The binder covered a surface made of helices and loops on the HEPN AbiU2-like domain-containing protein from Enterobacterales. The helices presented aromatic and aliphatic side chains among polar ones. A loop bordered this patch at one edge, and a longer loop, rich in aromatic residues, lay at another.

Target sequence: MDASYIRSIENTMMCLATFSRSINSFYALSDNLQYLDYGTGNLVPYQNICNALISDAAINWCKVFGSNNESTHWKYSIDDHEDFRSILFDEIGLTNAEFTAYWKKMTDFRSNIIAHFNYDFFLEGSTPEFDTAIAAACSAHKYLRKHLPAGVNYTGPTDLKVYGQDVGRAVLNKIIL

The starting design was a helical minibinder of 63 residues: NHPKKIQYFMQLQLAYILAGKGEYEKAEKLAEQTLQDIRDEPEKDPAMDQMAQQFLAYVRSLM

Predicted starting complex, target first:
């Protein structure tokens, strides 16, 4: 068993877990704004935290699904690329062409966050919806879990969807108490 | 989940940045448009409305 291959799997799964934590924390905060102290007029900390979470989610998703130059790209952690792609597209309900279009939106979004905020980019239709990103991340994580090499001691999340929900609940519990 | 929620957070951040650069009219227009878009959503979100109003008020306080 190649140690480099095992490290690739672990790093890819770490990016997926980080993505899941960040996007679910964003929704926990943004879905529960009524419990934040926004009535005092101090919106900057909450808005800033939420934007940092969105940025981190986009970055980590693109580390797995974005450029082939990323060492954390799923292709370095999965032997049977066609089997994975078939399962992925089926589970998220998109054709290859539709996923490529979504991939373009997400990679453009990540690039515009990192470089400079572009006024025209953040107008109508430029920001991707993240439900597709979540579905793709869950599918990839499930596939990687199912195909772990023998002898790998994986101690990360068992189910990425449940993991993300639990993180969001933990954030929410801190806000509502 | 609100389907354009992420876009609205990014637009308010941009309005805040524009105001910090002294581009107050652009910041106000962007915050006003964001507030109107939130209000036009089929599924209403009073907390998002409140947050956008607070950002618009902040931008206007600098003008």

All structures and binding outcomes here were predicted by computer, not measured. Each trial made one or more substitutions in the incumbent, the best design up to that point.

## Trial 1: L14Q

For the L14Q variant, the predicted strength of binding grew. In the binder's first helix, L14 had rested against target F117 and Y119. Glutamine kept only the Y119 contact, while binder F9 gained one with target I54. A polar side chain may have suited this loop, although the contacts did not show why. L14Q was carried forward.

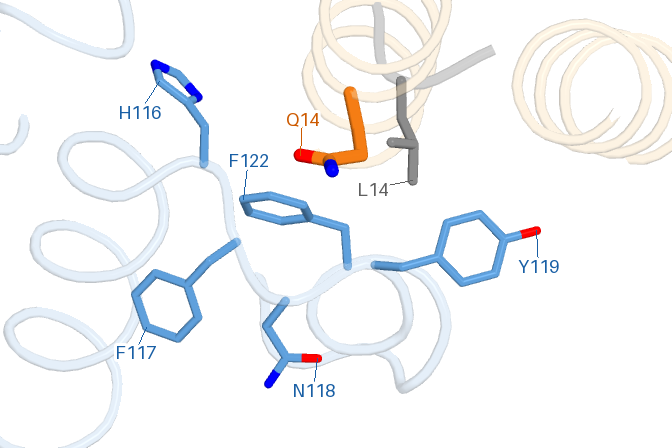
L14Q near target F117 and Y119, with the old side chain gray, the new one orange and target residues blue. In every panel, a dashed line is a polar contact in that particular model; the text goes by what most predictions agree on, which may be fewer bonds.

## Trial 2: Q7F

As a result of Q7F, computed affinity was lost. Binder Q7, in the first helix, had hydrogen-bonded to the backbone of target F122. Phenylalanine lay along target F122, G125, S126 and T127 but could not make that bond, and the broader contact apparently did not compensate. The incumbent stayed.

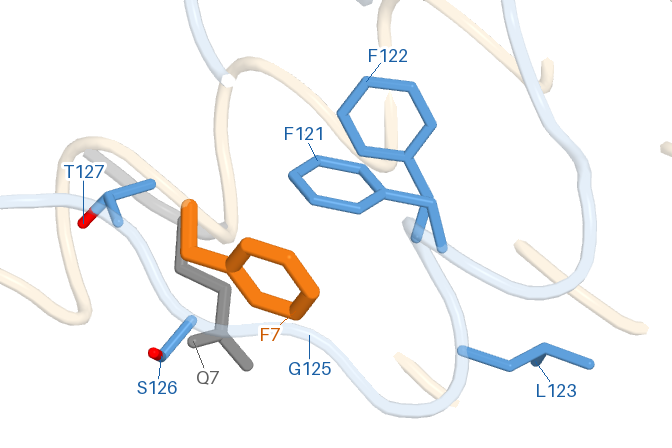
Q7F beside target F122, G125, S126 and T127.

## Trial 3: Q14D and F55I

When Q14D and F55I were tried together, modelled binding held roughly steady. Binder position 14 exchanged target Y119 for F121. In the third helix, isoleucine kept the phenylalanine's contact with target V44 but lost Q47. The substitutions may have been neutral or may have offset each other; neither was kept.

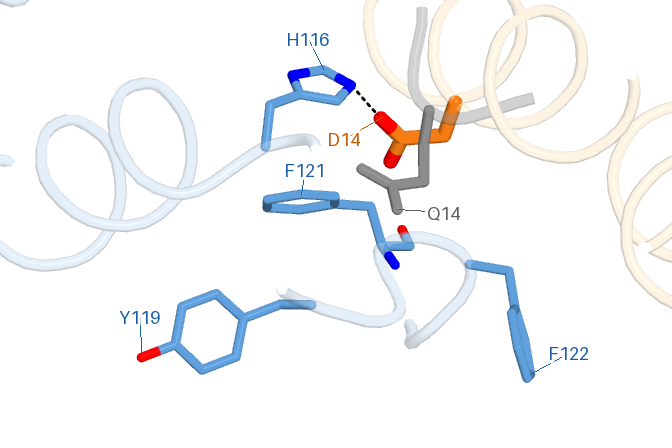
Q14D near target Y119 and F121.

## Trial 4: Q54L

Versus the incumbent, the Q54L variant was predicted to be much the weaker binder. From the third helix, Q54 had touched target N42 and hydrogen-bonded to the backbone of G41 and L43. Leucine merely leaned on L43, probably leaving those backbone groups without a partner. Glutamine was retained.

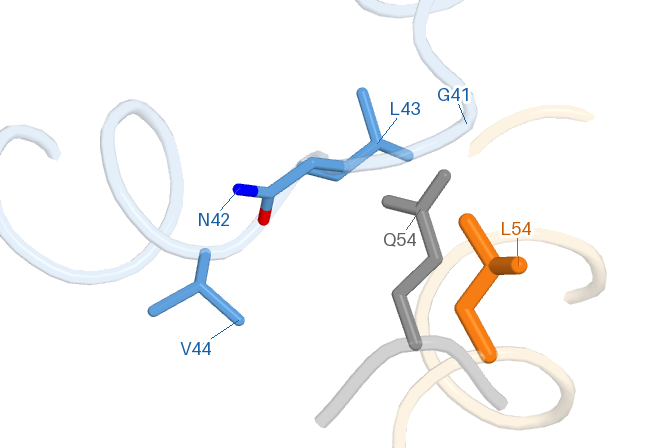
Q54L beside target G41, N42 and L43.

## Trial 5: M51I

Relative to the incumbent, M51I made the design a far poorer binder in the model. Both side chains reached target L43 and Q47 from the third helix, but binder F9, A47 and M48 lost contact with target I54, Q34 and L33, respectively. Isoleucine branches near the backbone and may have unsettled a fit that flexible methionine allowed. M51 stayed.

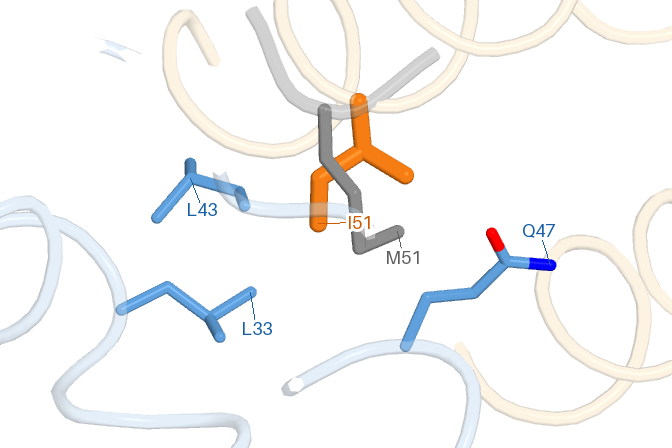
M51I among target L33, L43 and Q47.

## Trial 6: K5R and Q13M

For the variant with K5R and Q13M, both in the first helix, predicted binding strength shrank sharply. Arginine preserved the lysine's salt bridge to target D31. Methionine gave up the glutamine's hydrogen bond to target N51, and the backbone of binder F9 lost its bond to N51 too. The pair was discarded, with their separate costs unresolved.

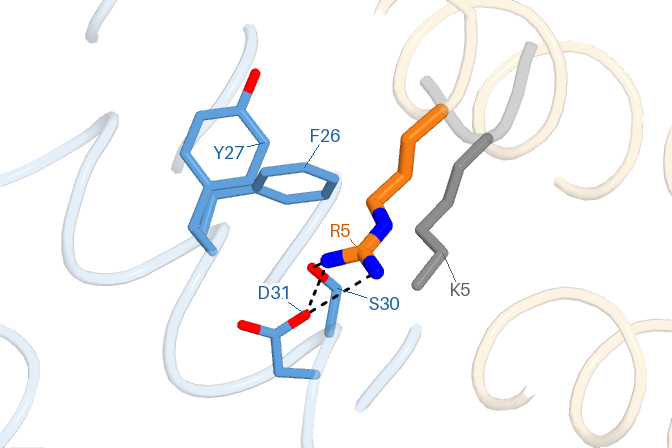
K5R near target F26, Y27, S30 and D31.

## Trial 7: K5R

With K5R alone, much of the computed affinity was lost, so this substitution could have accounted for the previous result. Like lysine, arginine touched target F26, bonded to the S30 backbone and paired with D31. It even added a hydrogen bond to the S30 side chain. These contacts did not explain the loss, and lysine remained.

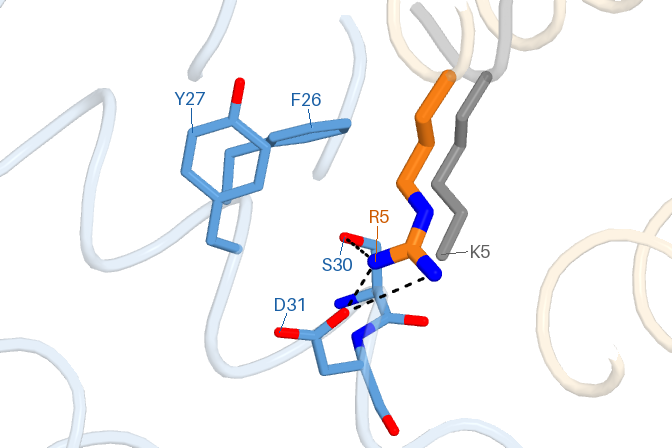
K5R beside target F26, S30 and D31.

## Trial 8: I6M and Q33K

When I6M and Q33K were tried, binding rose, according to the model. In the first helix, methionine occupied the same largely hydrophobic site as isoleucine, formed by target F26, I54, T127 and F130. Neighbouring binder Q7 gained a bond to the target T127 backbone. In the second helix, Q33 had lacked a stable partner, whereas lysine grazed target L123. Both substitutions were carried forward, and neither could be credited alone.

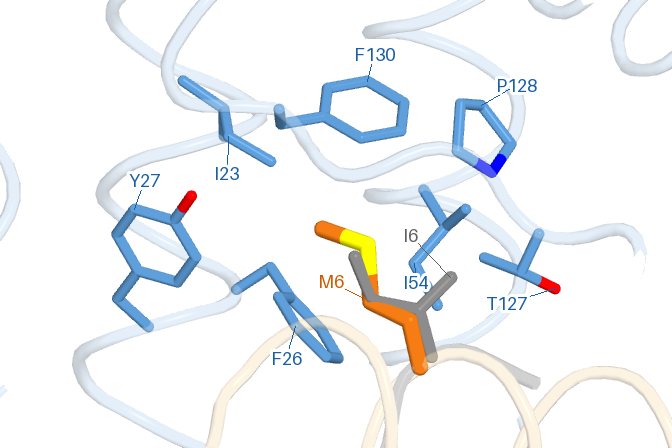
I6M among target F26, I54, T127 and F130.

## Trial 9: F9Y and F55V

Against the new incumbent, the variant with F9Y and F55V was expected to be the weaker binder. Binder F9, in the first helix, had nestled among target F26, S30, Q47, C50 and I54. Tyrosine added a hydrogen bond to S30 but lost I54. Valine only brushed target V44, where binder F55 had reached both V44 and Q47. Either loss of packing could have mattered, and both phenylalanines stayed.

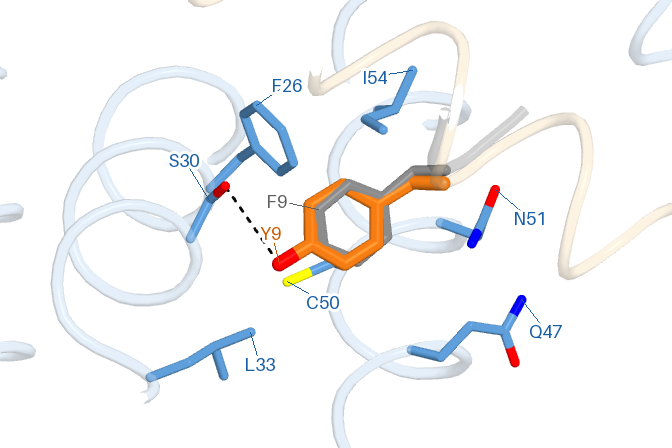
F9Y among target F26, S30, Q47, C50 and I54.

## Trial 10: K5Q

Relative to the incumbent, K5Q gave a far poorer predicted binder and was dropped. Glutamine kept the bond to the target S30 backbone but, being neutral, lost the salt bridge to D31. Charge probably mattered, yet the arginine result suggested that lysine's shape did too.

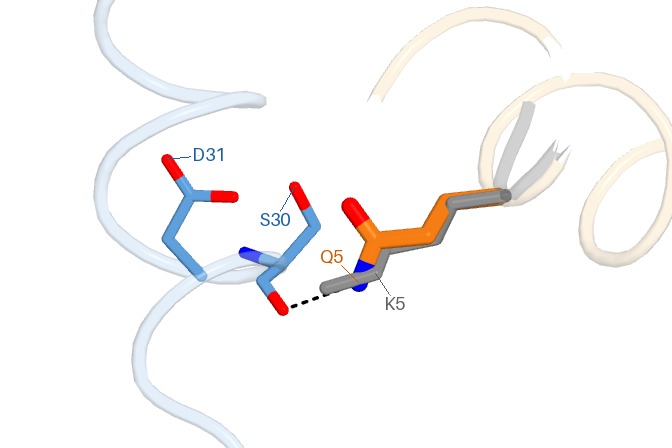
K5Q beside target S30 and D31.

## Trial 11: L18Q and Q50I

For the variant with L18Q and Q50I, modelled binding strength shrank. Binder position 18, in the first helix, gained a contact with target Y119. In the third helix, Q50 had hydrogen-bonded to the backbone of target G39 and G41 and touched Y38 and L43; isoleucine retained only L43. The lost bonds were a plausible cause, though Q50I was not tested alone. Neither substitution was kept.

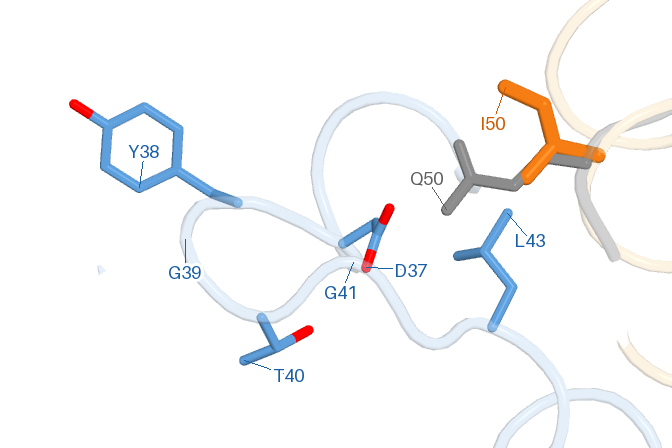
Q50I near target Y38, G39, G41 and L43.

## Trial 12: Q7V and F9S

As a result of Q7V and F9S, predicted affinity fell steeply, and the model could not place the binder reliably. Valine removed the amide that had bonded to the target loop at F122, S126 and T127. Serine removed the ring seated among target F26, C50 and I54. Either could have undermined the interface, and the incumbent stood.

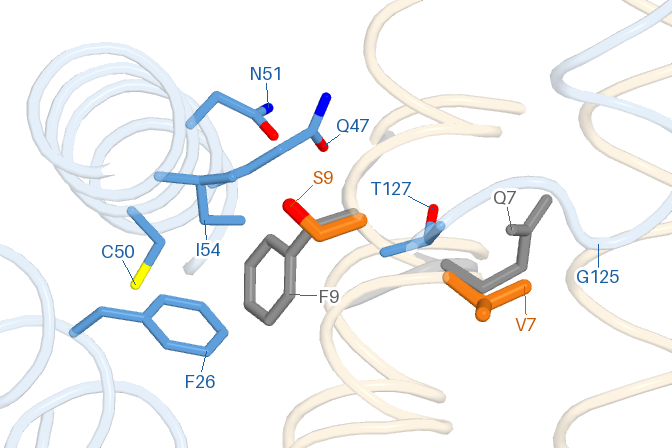
F9S and Q7V, laid onto the earlier design's pose, near target F26, C50, I54 and T127.

## Trial 13: M51I

M51I was tried again, now alongside the retained M6 and K33, and modelled binding dropped sharply. Isoleucine kept the methionine's contacts with target L43 and Q47 and added L33. However, binder A47 again parted from target Q34, and binder F55 from target Q47. The repeat supported the inference that branching here disturbed the seating of the third helix. Methionine stayed.

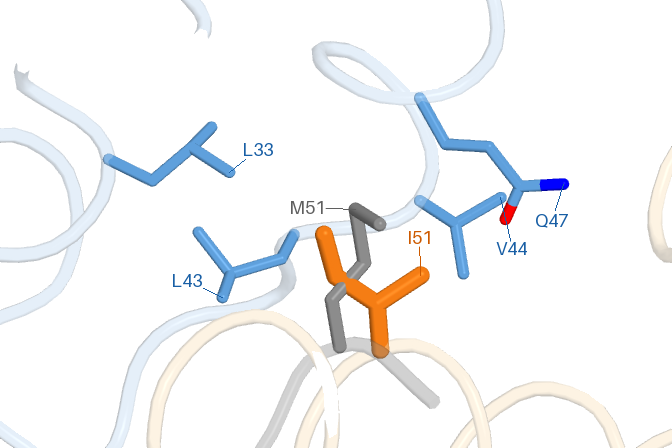
M51I among target L33, L43, V44 and Q47.

## Trial 14: Q14L

Versus the incumbent, the Q14L variant was computed to be the weaker binder. Glutamine had been touching target F122, and the restored leucine returned to F117 and Y119. As in the first trial, a polar side chain seemed preferable despite the aromatic neighbours, and Q14 remained.

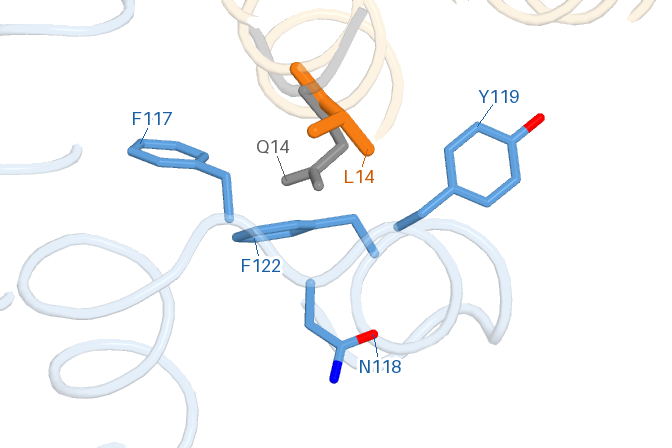
Q14L near target F117, Y119 and F122.

## Trial 15: Q7V

Q7V alone made the design a poorer binder than the incumbent, by prediction. Glutamine had hydrogen-bonded to the backbone of target F122, S126 and T127, and to the T127 side chain. Valine rested against target L123, E124 and T127 without such bonds and was rejected. The loss was milder than in trial 12, suggesting that F9S had added a cost of its own.

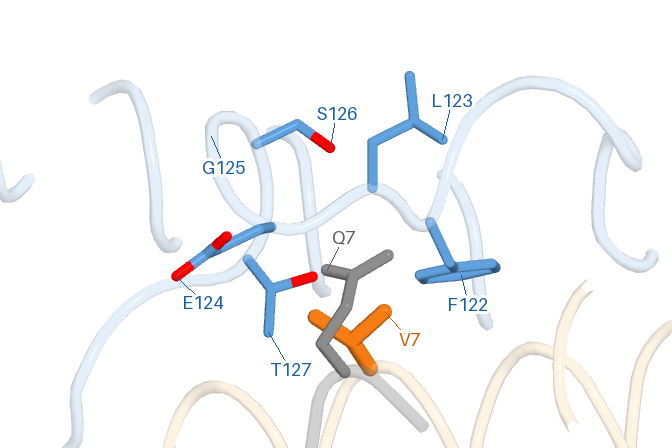
Q7V beside the target loop from F122 to T127.

## Trial 16: Q7M

For the Q7M variant, the expected strength of binding shrank. Methionine, close to glutamine in length, stretched along target F121, G125, S126 and T127 but did not replace the amide's hydrogen bonds. Aromatic, branched and flexible nonpolar side chains had now all fallen short, which pointed to those bonds as the useful feature. Q7 stayed.

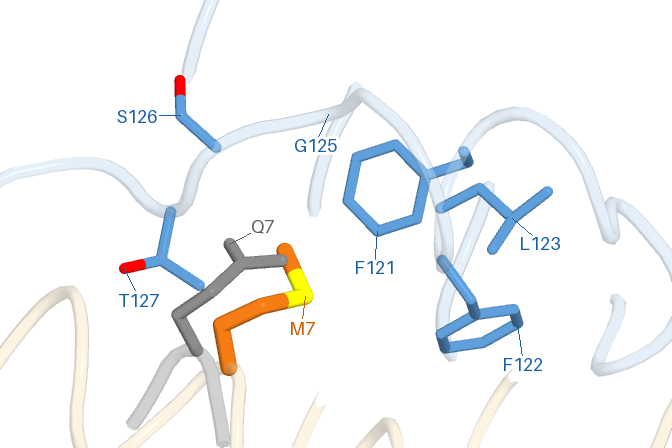
Q7M beside target F121, G125, S126 and T127.

## Trial 17: P3Q

As a result of P3Q, predicted affinity was gained. Near the start of the binder's first helix, proline had touched only target E129. Glutamine extended that contact to T127 and P128 and hydrogen-bonded to the T127 backbone, probably securing the loop beside binder Q7. Binder M6 also reached target F109, and binder Q13 reached target F117. This variant became the incumbent.

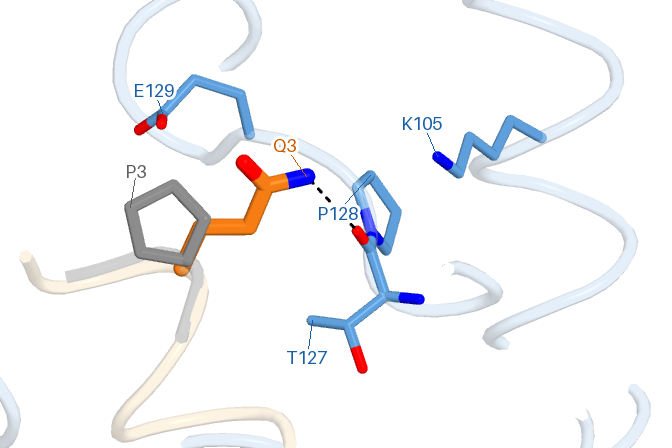
P3Q near target T127, P128 and E129.

## Trial 18: Q50R

When Q50R was tried, computed binding held about steady. Glutamine's bond to the target G41 backbone and its contact with L43 gave way to a salt bridge with target D37. One polar attachment apparently stood in for another, and the incumbent kept Q50.

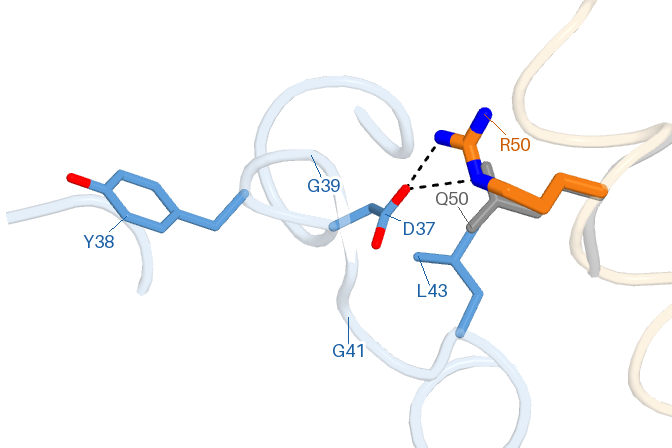
Q50R near target D37, G41 and L43.

## Trial 19: Q13S and D37H

Versus the incumbent, the variant with Q13S and D37H was predicted to be the weaker binder. Serine kept the hydrogen bond to target N51 but no longer reached F117, and binder Q7 lost its bonds to target T127. In the second helix, binder D37 had lain near the like-charged target E124; histidine removed that pairing without finding a partner. Any relief of repulsion seemed outweighed, though the substitutions were not separated. Neither was kept.

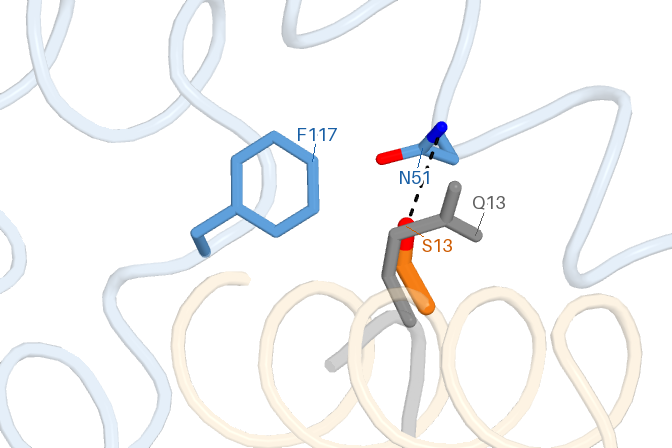
Q13S beside target N51 and F117.

## The resulting design

The best design overall came from trial 17. It carried P3Q, I6M, L14Q and Q33K and was predicted to bind far better than the starting design, through a confidently modelled interface.

Final sequence: NHQKKMQYFMQLQQAYILAGKGEYEKAEKLAEKTLQDIRDEPEKDPAMDQMAQQFLAYVRSLM

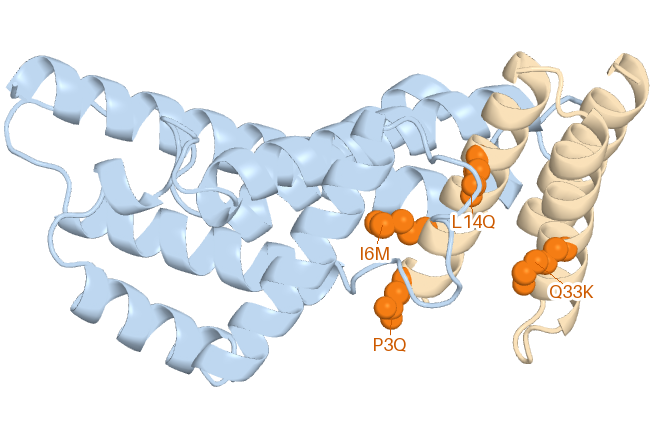
The final complex, with the target pale blue, the binder pale orange and the side chains changed by P3Q, I6M, L14Q and Q33K as orange spheres.

## What the predictions favored

The predictions favored a hydrophobic centre on the binder's first helix, where M6, F9 and M10 together covered target F26, C50, I54, F109 and F130. The third helix extended this with M51 and F55 against the target around L43 and Q47. Methionine was strongly preferred to isoleucine at position 51, and both variants that replaced F9 fared worse, although each carried a second substitution.

Around that centre, the model favored glutamines able to hydrogen-bond to the target's backbone: binder Q3 and Q7 at target T127, binder Q14 at target F117 and Y119 in the final structure, and binder Q54 at target G41 and L43. Binder Q13 bonded to target N51 but was never varied alone, while binder position 50 accepted glutamine or arginine. Opposite target D31, binder position 5 called for lysine over arginine or glutamine. Binder K33 ended in a salt bridge with target E124, though its benefit was never separated from that of M6.

The main thing to avoid was replacing a backbone-binding amide with a nonpolar side chain. At binder positions 7, 14 and 54, that exchange lowered predicted binding, even where the new side chain touched more of the target.